# Designing a minibinder against a DUF1508 domain-containing protein

The target is a DUF1508 domain-containing protein, and the binder is a helical miniprotein of 73 residues.

Target sequence: MAGFYELKKSSDGQFMFNLKAGNGEIILTSERYTAKSSAENGIESVQTNSPKDERYEKKTSTRGEPYFVLKGANGLTIGRSEMYSSTSARDNGIESVKTNGPTKDVRDKT

Starting design: SRLAEALSLYEKDPSDTIAFQELVDAALSPREAREYLRSFLERNDFSKMSGRDREELVSRQREAVERRERALQ

Computed backbone of the complex, before any changes:
């Protein structure tokens, strides 16, 4: 079951997207954008970069929680995972983003 | 707290624009929001970015700050 993007407009009028696994679980969250086209470009960046191991940065919060960010070619953060309970769960999350990120299924909920 | 979490993420990685925008959302005054933008500009290394990429990144973060400033008026 392939994943999909949800493009959303927040209550304050800004745009963002989530990448979801096929079961609907959110696996990557974008920043907020003031223009819809900017969020759409962000989706394209995730589609391009998600298959590439070198674009992932494994991180730990000051509370010790593993997470990761996905970066574009220029080093900019283009998406962030949830906080995980273990490094194993975080690594599974990376594999899920690699598998699902190339999807062309973009669901416009704006 | 969400502020404490966003601060910890941003302090560890100033290029984490998602954490940055979460800090901006928690700002309690226009001055505090503007100070987050100043911090972002001071703590990030833009030397390996094209001028276009730098301006695009900075413009998005400035817009987030300006939006928060307006909300606090």
């Amino acid at each position: 079951m392939a994943g999909f993007y949800e493009l959303k407009k927040s209550s304050d009028g800004q745009f963002m997207f989530n990448l979801k696994a096929g079961n609907g679980e959110i696996i990557l969250t974008s920043e907020r954008y003031t223009a819809k086209s900017s969020a759409e470009n962000g989706i394209e960046s995730v589609q391009t970069n998600s298959p590439k191991d070198e674009r992932y940065e494994k991180k730990t919060s000051t509370r010790g929680e593993p997470y990761f960010v996905l970066k574009g070619a220029n080093g900019l953060t283009i998406g962030r995972s949830e906080m995980y309970s273990s490094t194993s769960a975080r690594d599974n999350g990376i594999e899920s983003v690699k598998t699902n990120g190339p999807t062309k299924d973009v669901r416009d909920k704006t | 707290s969400r502020l404490a979490e966003a601060l910890s993420l941003y302090e560890k990685d100033p290029s984490d624009t998602i954490a940055f925008q979460e800090l901006v959302d928690a700002a309690l005054s226009p001055r505090e929001a503007r100070e987050y933008l100043r911090s972002f500009l001071e703590r990030n290394d833009f030397s390996k970015m094209s001028g276009r990429d730098r301006e695009e990144l900075v413009s998005r973060q400035r817009e987030a700050v300006e939006r928060r400033e307006r909300a606090l008026q």

All structures and effects described here are computational predictions, assessed where the two proteins meet, and none is measured. The starting design has no reliably defined position on the target. Each change is made to the binder sequence of the current lead, the best design so far.

## 1. A64->M

A64->M, in helix 4, gives a better predicted binder and becomes the current lead. With alanine, the binder's placement is uncertain. Methionine rests against target Q14, R32, Y33 and T34, and its long, flexible side chain probably supplies an anchor that a methyl group cannot.

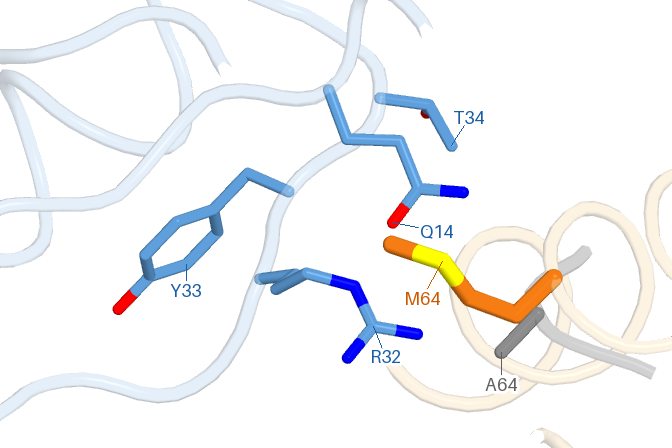
A64->M is shown with the old side chain in gray, the new one in orange, and target Q14, R32, Y33 and T34 in blue. Only one of the repeated predictions is pictured each time, with dashes for its possible hydrogen bonds; a bond that most other predictions lack is treated as absent in the text.

## 2. D16->W

D16->W is expected to reduce affinity sharply and is discarded. The aspartate, in the loop before helix 2, only grazes target T77 and R80, yet with tryptophan the binder has no clear placement. The loop may lie too close to the target to accommodate a bulky ring.

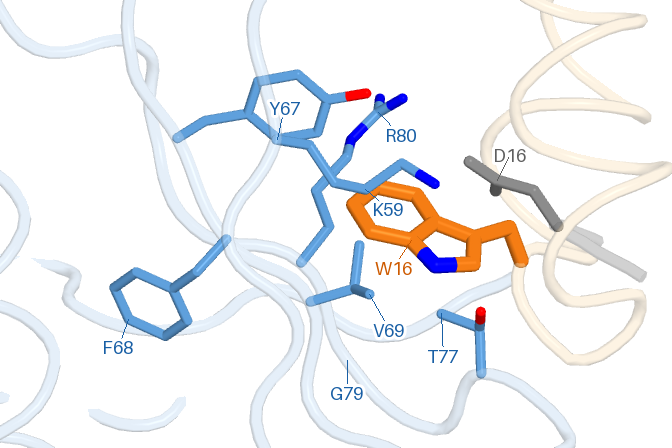
D16->W is laid onto the earlier design's pose, near target K59, Y67, V69, T77 and R80.

## 3. R60->K

With R60->K in helix 4, the design is a poorer predicted binder, so the current lead stands. Arginine forms a salt bridge with target E31 and leans on target Y33. Lysine keeps the charge but leaves the docking uncertain, suggesting that positive charge alone does not satisfy this position.

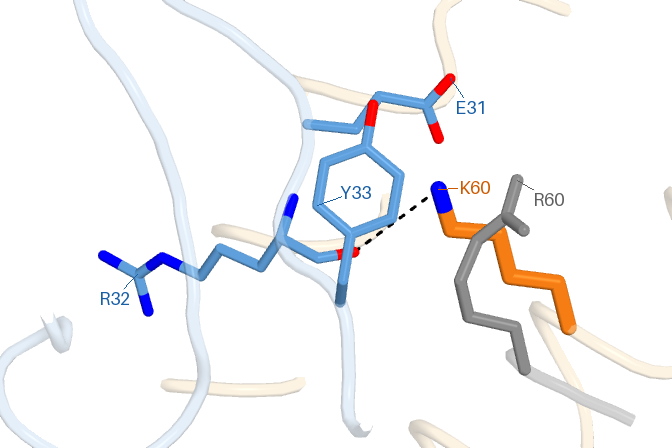
R60->K is shown beside target E31, R32 and Y33.

## 4. E5->I

E5->I, in helix 1, is expected to reduce affinity and is not kept. The glutamate pairs with target R63, although it also sits near the like charge of target E65. The isoleucine variant finds no dependable orientation. Losing the attraction may cost more than relieving the repulsion gains.

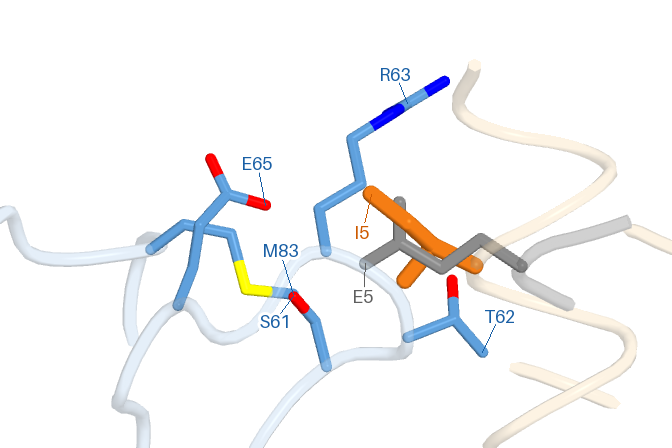
E5->I is overlaid on the earlier design's pose, with target T62, R63 and E65 nearby.

## 5. Q21->Y

A much poorer predicted binder results from Q21->Y in helix 2, and glutamine stays. It hydrogen-bonds to target E31 and the backbone of target R32 while lying against that arginine. With tyrosine the complex is poorly defined, plausibly because a rigid ring cannot reproduce the amide's close polar fit.

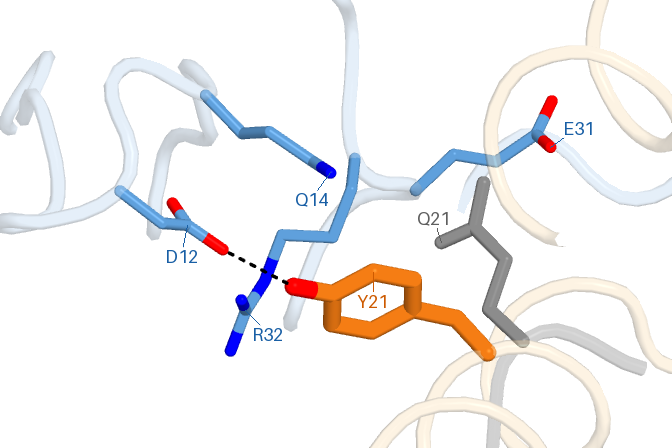
Q21->Y is shown with target D12, Q14, E31 and R32.

## 6. I18->L

I18->L, in helix 2, is expected to enhance affinity and joins M64 in the current lead. Isoleucine lies across target S30, E31, G79 and R80, and leucine exchanges the G79 contact for target T29. Target R80 also switches its salt bridge from binder E22 to binder D16, while binder R67 leaves target Q14. The different branching may seat the helix better in this design, although the contacts show no single cause.

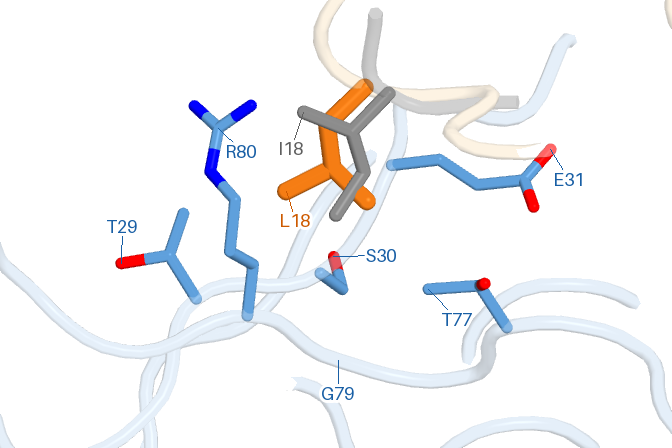
I18->L is shown among target T29, S30, E31, G79 and R80.

## 7. R60->N

R60->N makes a far better predicted binder, and the current lead now carries L18, N60 and M64. The salt bridge to target E31 disappears, but asparagine stays against target Y33 and hydrogen-bonds to the backbone of target R32 and T34, as well as to the T34 side chain. A short amide seems well matched to these relatively fixed backbone groups.

Elsewhere, binder S15 gains contacts with target G75 and L76, and binder E5 meets target T62. Binder S8 loses its packing against target T62, as does binder L9 against target Y67 and M83.

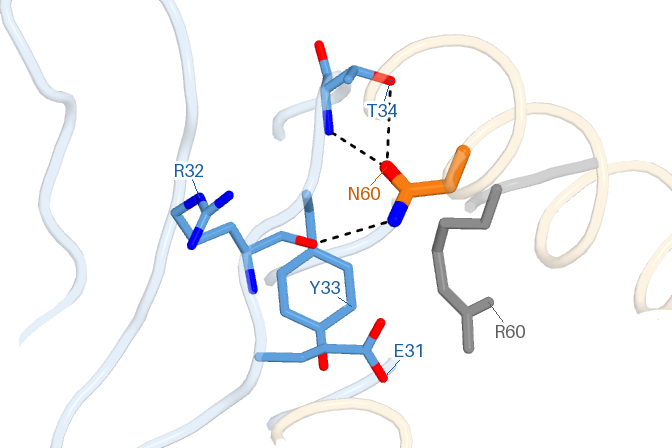
R60->N is shown alongside target E31, R32, Y33 and T34.

## 8. R67->H

Predicted affinity is essentially unchanged by R67->H in helix 4, so the current lead keeps arginine. A hydrogen bond to the backbone of target D12 gives way to simple packing against that residue, and binder D16 gains a salt bridge with target K59. Either these differences offset each other or the original bond matters little.

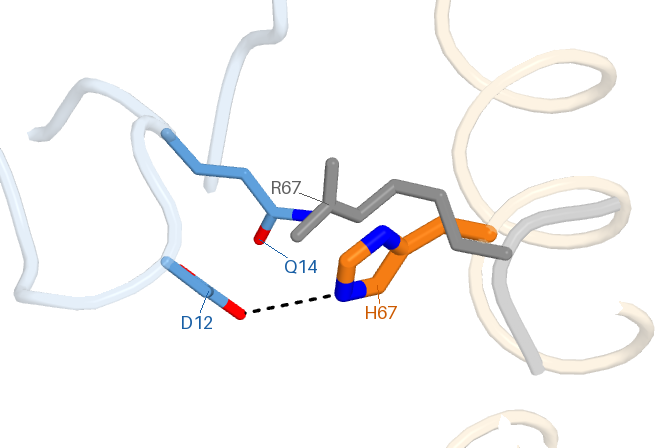
R67->H is shown near target D12 and Q14.

## 9. N60->Q

N60->Q is expected to reduce affinity greatly and is dropped. Glutamine still touches target Y33 and bonds to the backbone of target T34, but it loses the bonds to the target's R32 backbone and T34 side chain. Contacts shift elsewhere too, including loss of the bond from binder S15 to target G75. The extra methylene probably carries the amide past its best position.

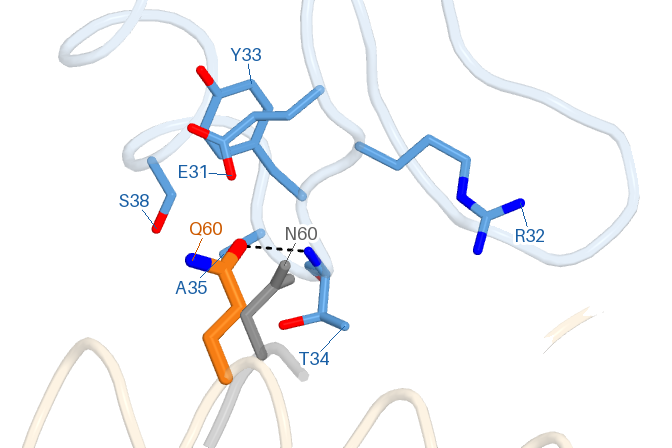
N60->Q is shown with target R32, Y33, T34 and their neighbours.

## 10. Q21->E

The Q21->E design is a far poorer predicted binder and is set aside. Glutamine's hydrogen bonds to target E31 and the target R32 backbone give way to an unresolved binding mode. Glutamate has nearly the same shape, but it lacks the amide's hydrogen-bond donor and would bring a negative charge next to target E31, which may explain the loss.

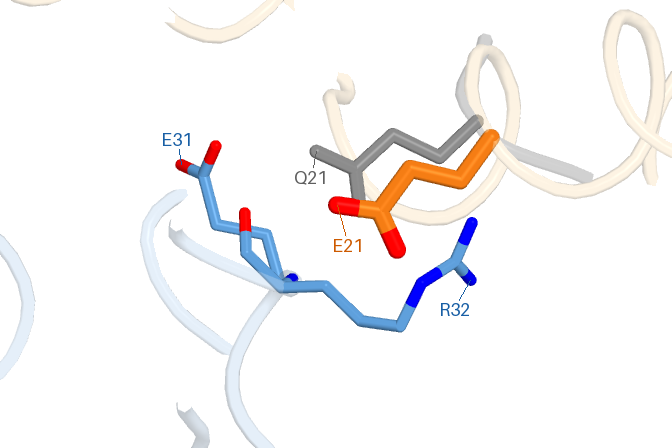
Q21->E is placed on the earlier design's pose, beside target E31 and R32.

## 11. M64->A

M64->A restores the starting residue and is expected to reduce affinity substantially, so methionine remains. It covers target Q14, R32, Y33 and T34, whereas alanine makes no consistent contact. Binder T17 also loses its hold on target L76 and T77, though binder M49 gains contact with target L76. As in design 1, methionine appears to act as an anchor.

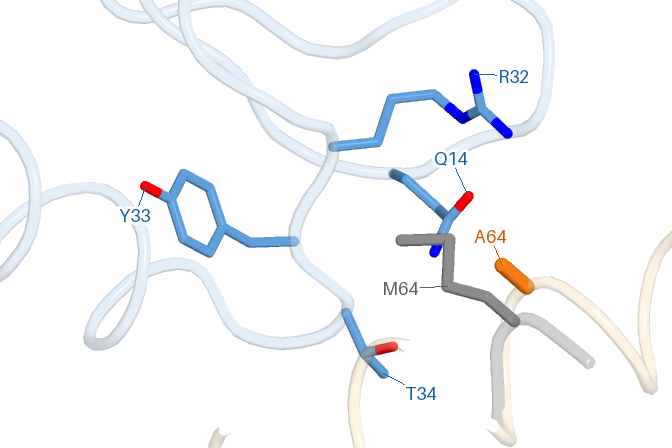
M64->A is shown facing target Q14, R32, Y33 and T34.

## 12. S15->D

S15->D, in the loop before helix 2, yields a much poorer predicted binder and is not adopted. Serine hydrogen-bonds to target K71 and the backbone of target G75. Aspartate forms a salt bridge with that lysine and keeps the packing against target L76 and the main-chain bond to target T77, but loses the G75 bond. Binder T17 and N44 also come away from target L76. The new charge pair apparently cannot compensate for a disturbed loop fit.

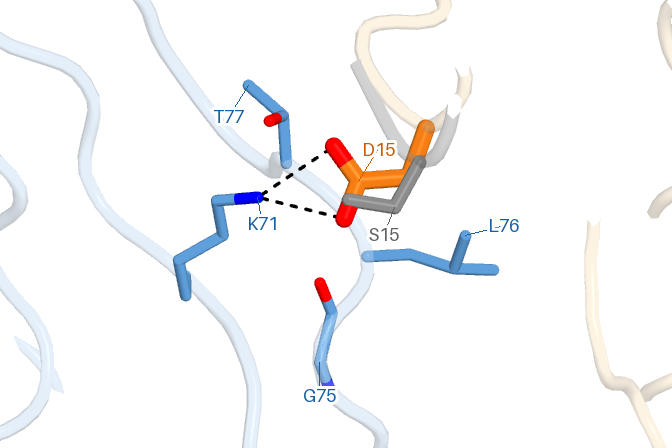
S15->D is shown with target K71, G75, L76 and T77.

## 13. E22->M

A large reduction in affinity is expected from E22->M in helix 2, and glutamate is retained. In the current lead it is again modelled in a salt bridge with target R80, which methionine merely brushes. Losing that pairing is a likely cause, though packing of binder D16 and T17 against target T77 and L76 is lost as well.

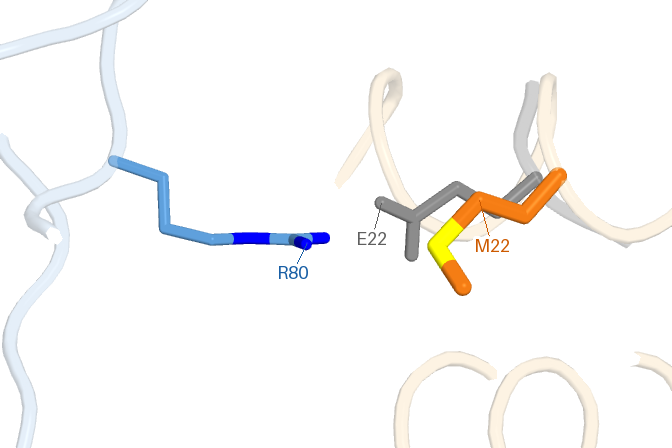
E22->M is shown next to target R80.

## 14. L9->F

L9->F, in helix 1, produces a far poorer predicted binder and goes no further. Leucine only skims target T62 and Y67, while phenylalanine presses against target S61, Y67 and M83. Binder D16 gains a salt bridge to target R80, and binder E5 leaves target T62. These contacts do not explain so large a drop.

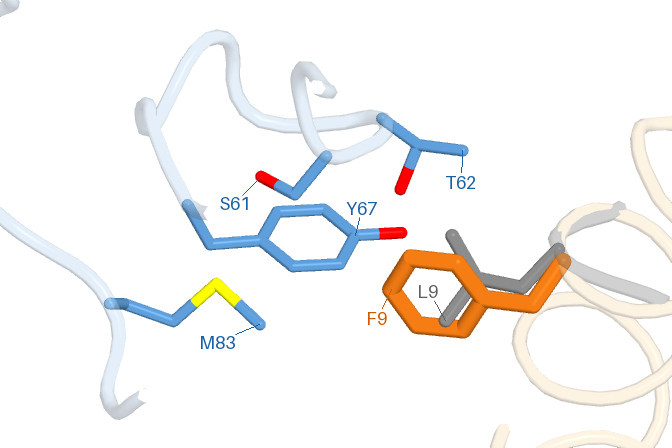
L9->F is shown among target S61, T62, Y67 and M83.

## 15. S15->N

S15->N is expected to reduce affinity strongly, leaving the current lead in place. Asparagine touches target G75 and L76 and preserves the main-chain bond to target T77, but lacks serine's hydrogen bonds to target K71 and G75. Since both aspartate and asparagine fare badly, the position probably suits a small hydroxyl better than a larger polar group.

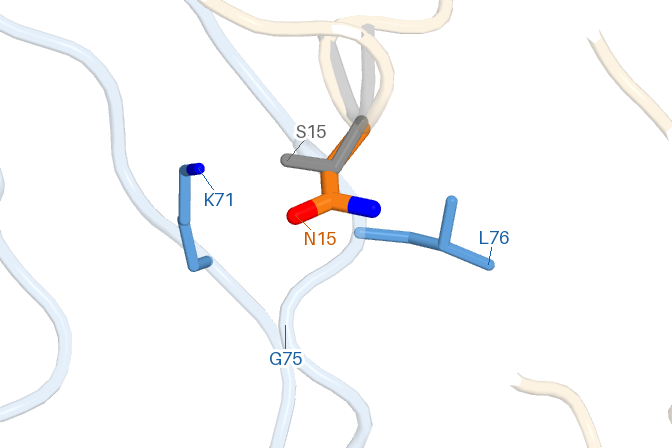
S15->N is shown beside target K71, G75 and L76.

## 16. D25->E

With D25->E in helix 2, predicted affinity stays about level, and aspartate is kept. Its salt bridge with target R32 fades to glancing contact with target Q14 and R32, so that pairing seems dispensable. Binder E5, S15 and D16 lose the same contacts as in design 9, which hints that the drop there arises mainly at binder position 60 itself.

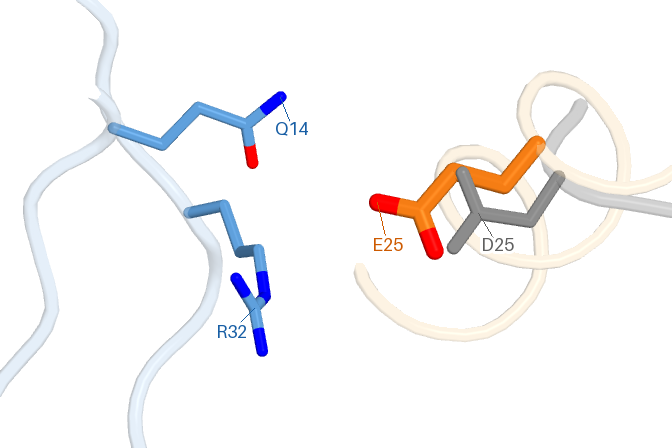
D25->E is shown near target Q14 and R32.

## 17. L18->I

L18->I returns to the starting residue, gives a better predicted binder and becomes the current lead. Isoleucine keeps leucine's contacts with target S30, E31 and R80 and adds target T77 and G79. Among other shifts, binder D16 gains a hydrogen bond to target T77, and binder T17 trades its hydrogen bond to target E31 for packing. This reverses the preference in design 6. Only R60->N separates the two comparisons, so it probably reseats the binder in a way that favors isoleucine.

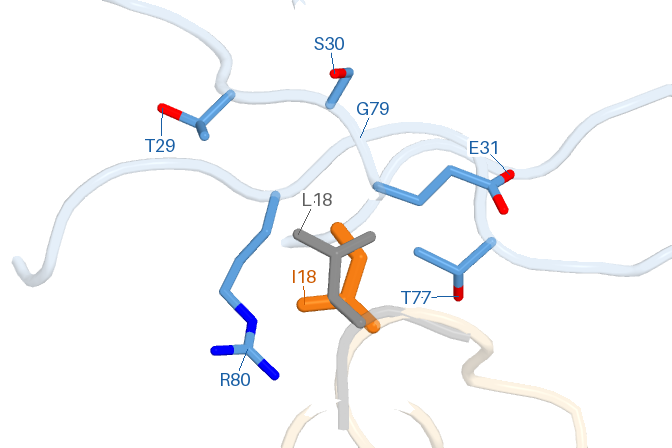
L18->I is shown against target S30, E31, T77, G79 and R80.

## The resulting design

Design 17 is the best overall. It differs from the start by R60->N + A64->M and is a far better predicted binder, with a confidently modelled interface.

Final sequence: SRLAEALSLYEKDPSDTIAFQELVDAALSPREAREYLRSFLERNDFSKMSGRDREELVSNQREMVERRERALQ

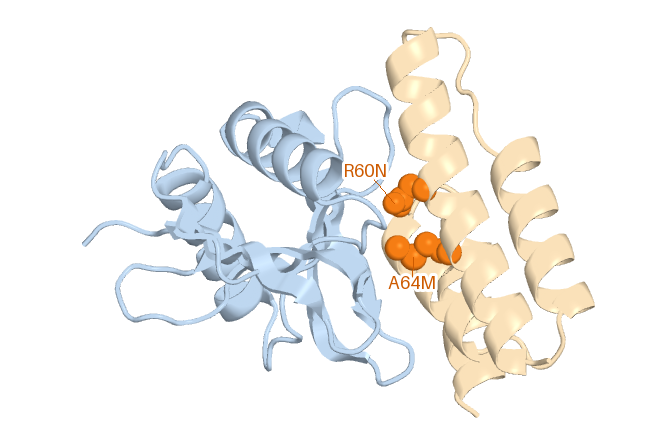
The whole final complex is shown with the target in pale blue, the binder in pale orange, and the side chains from R60->N + A64->M as orange spheres.

## What this target wants from a binder

The predictions favor anchoring helix 4 on target R32, Y33 and T34. Binder position 64 does best with methionine's long nonpolar side chain, and position 60 with asparagine's short amide, which bonds to the target backbone.

On binder helix 2, they favor a branched hydrophobic residue at 18, a neutral amide at 21 beside target E31 and R32, and an acid at 22 facing target R80. Isoleucine is preferred at 18 once N60 is present. In the preceding loop, a small serine at 15 fits against target K71 and G75 through T77. Binder positions 25 and 67 tolerate the replacements tried.

The predictions argue against aromatic bulk at binder positions 9, 16 and 21, acids at 15 and 21, and hydrophobic replacements for the glutamates at 5 and 22. They also disfavor asparagine at 15, lysine or glutamine at 60, and alanine at 64. On this surface, side-chain length and hydrogen-bond geometry appear to matter more than simply adding contacts or salt bridges.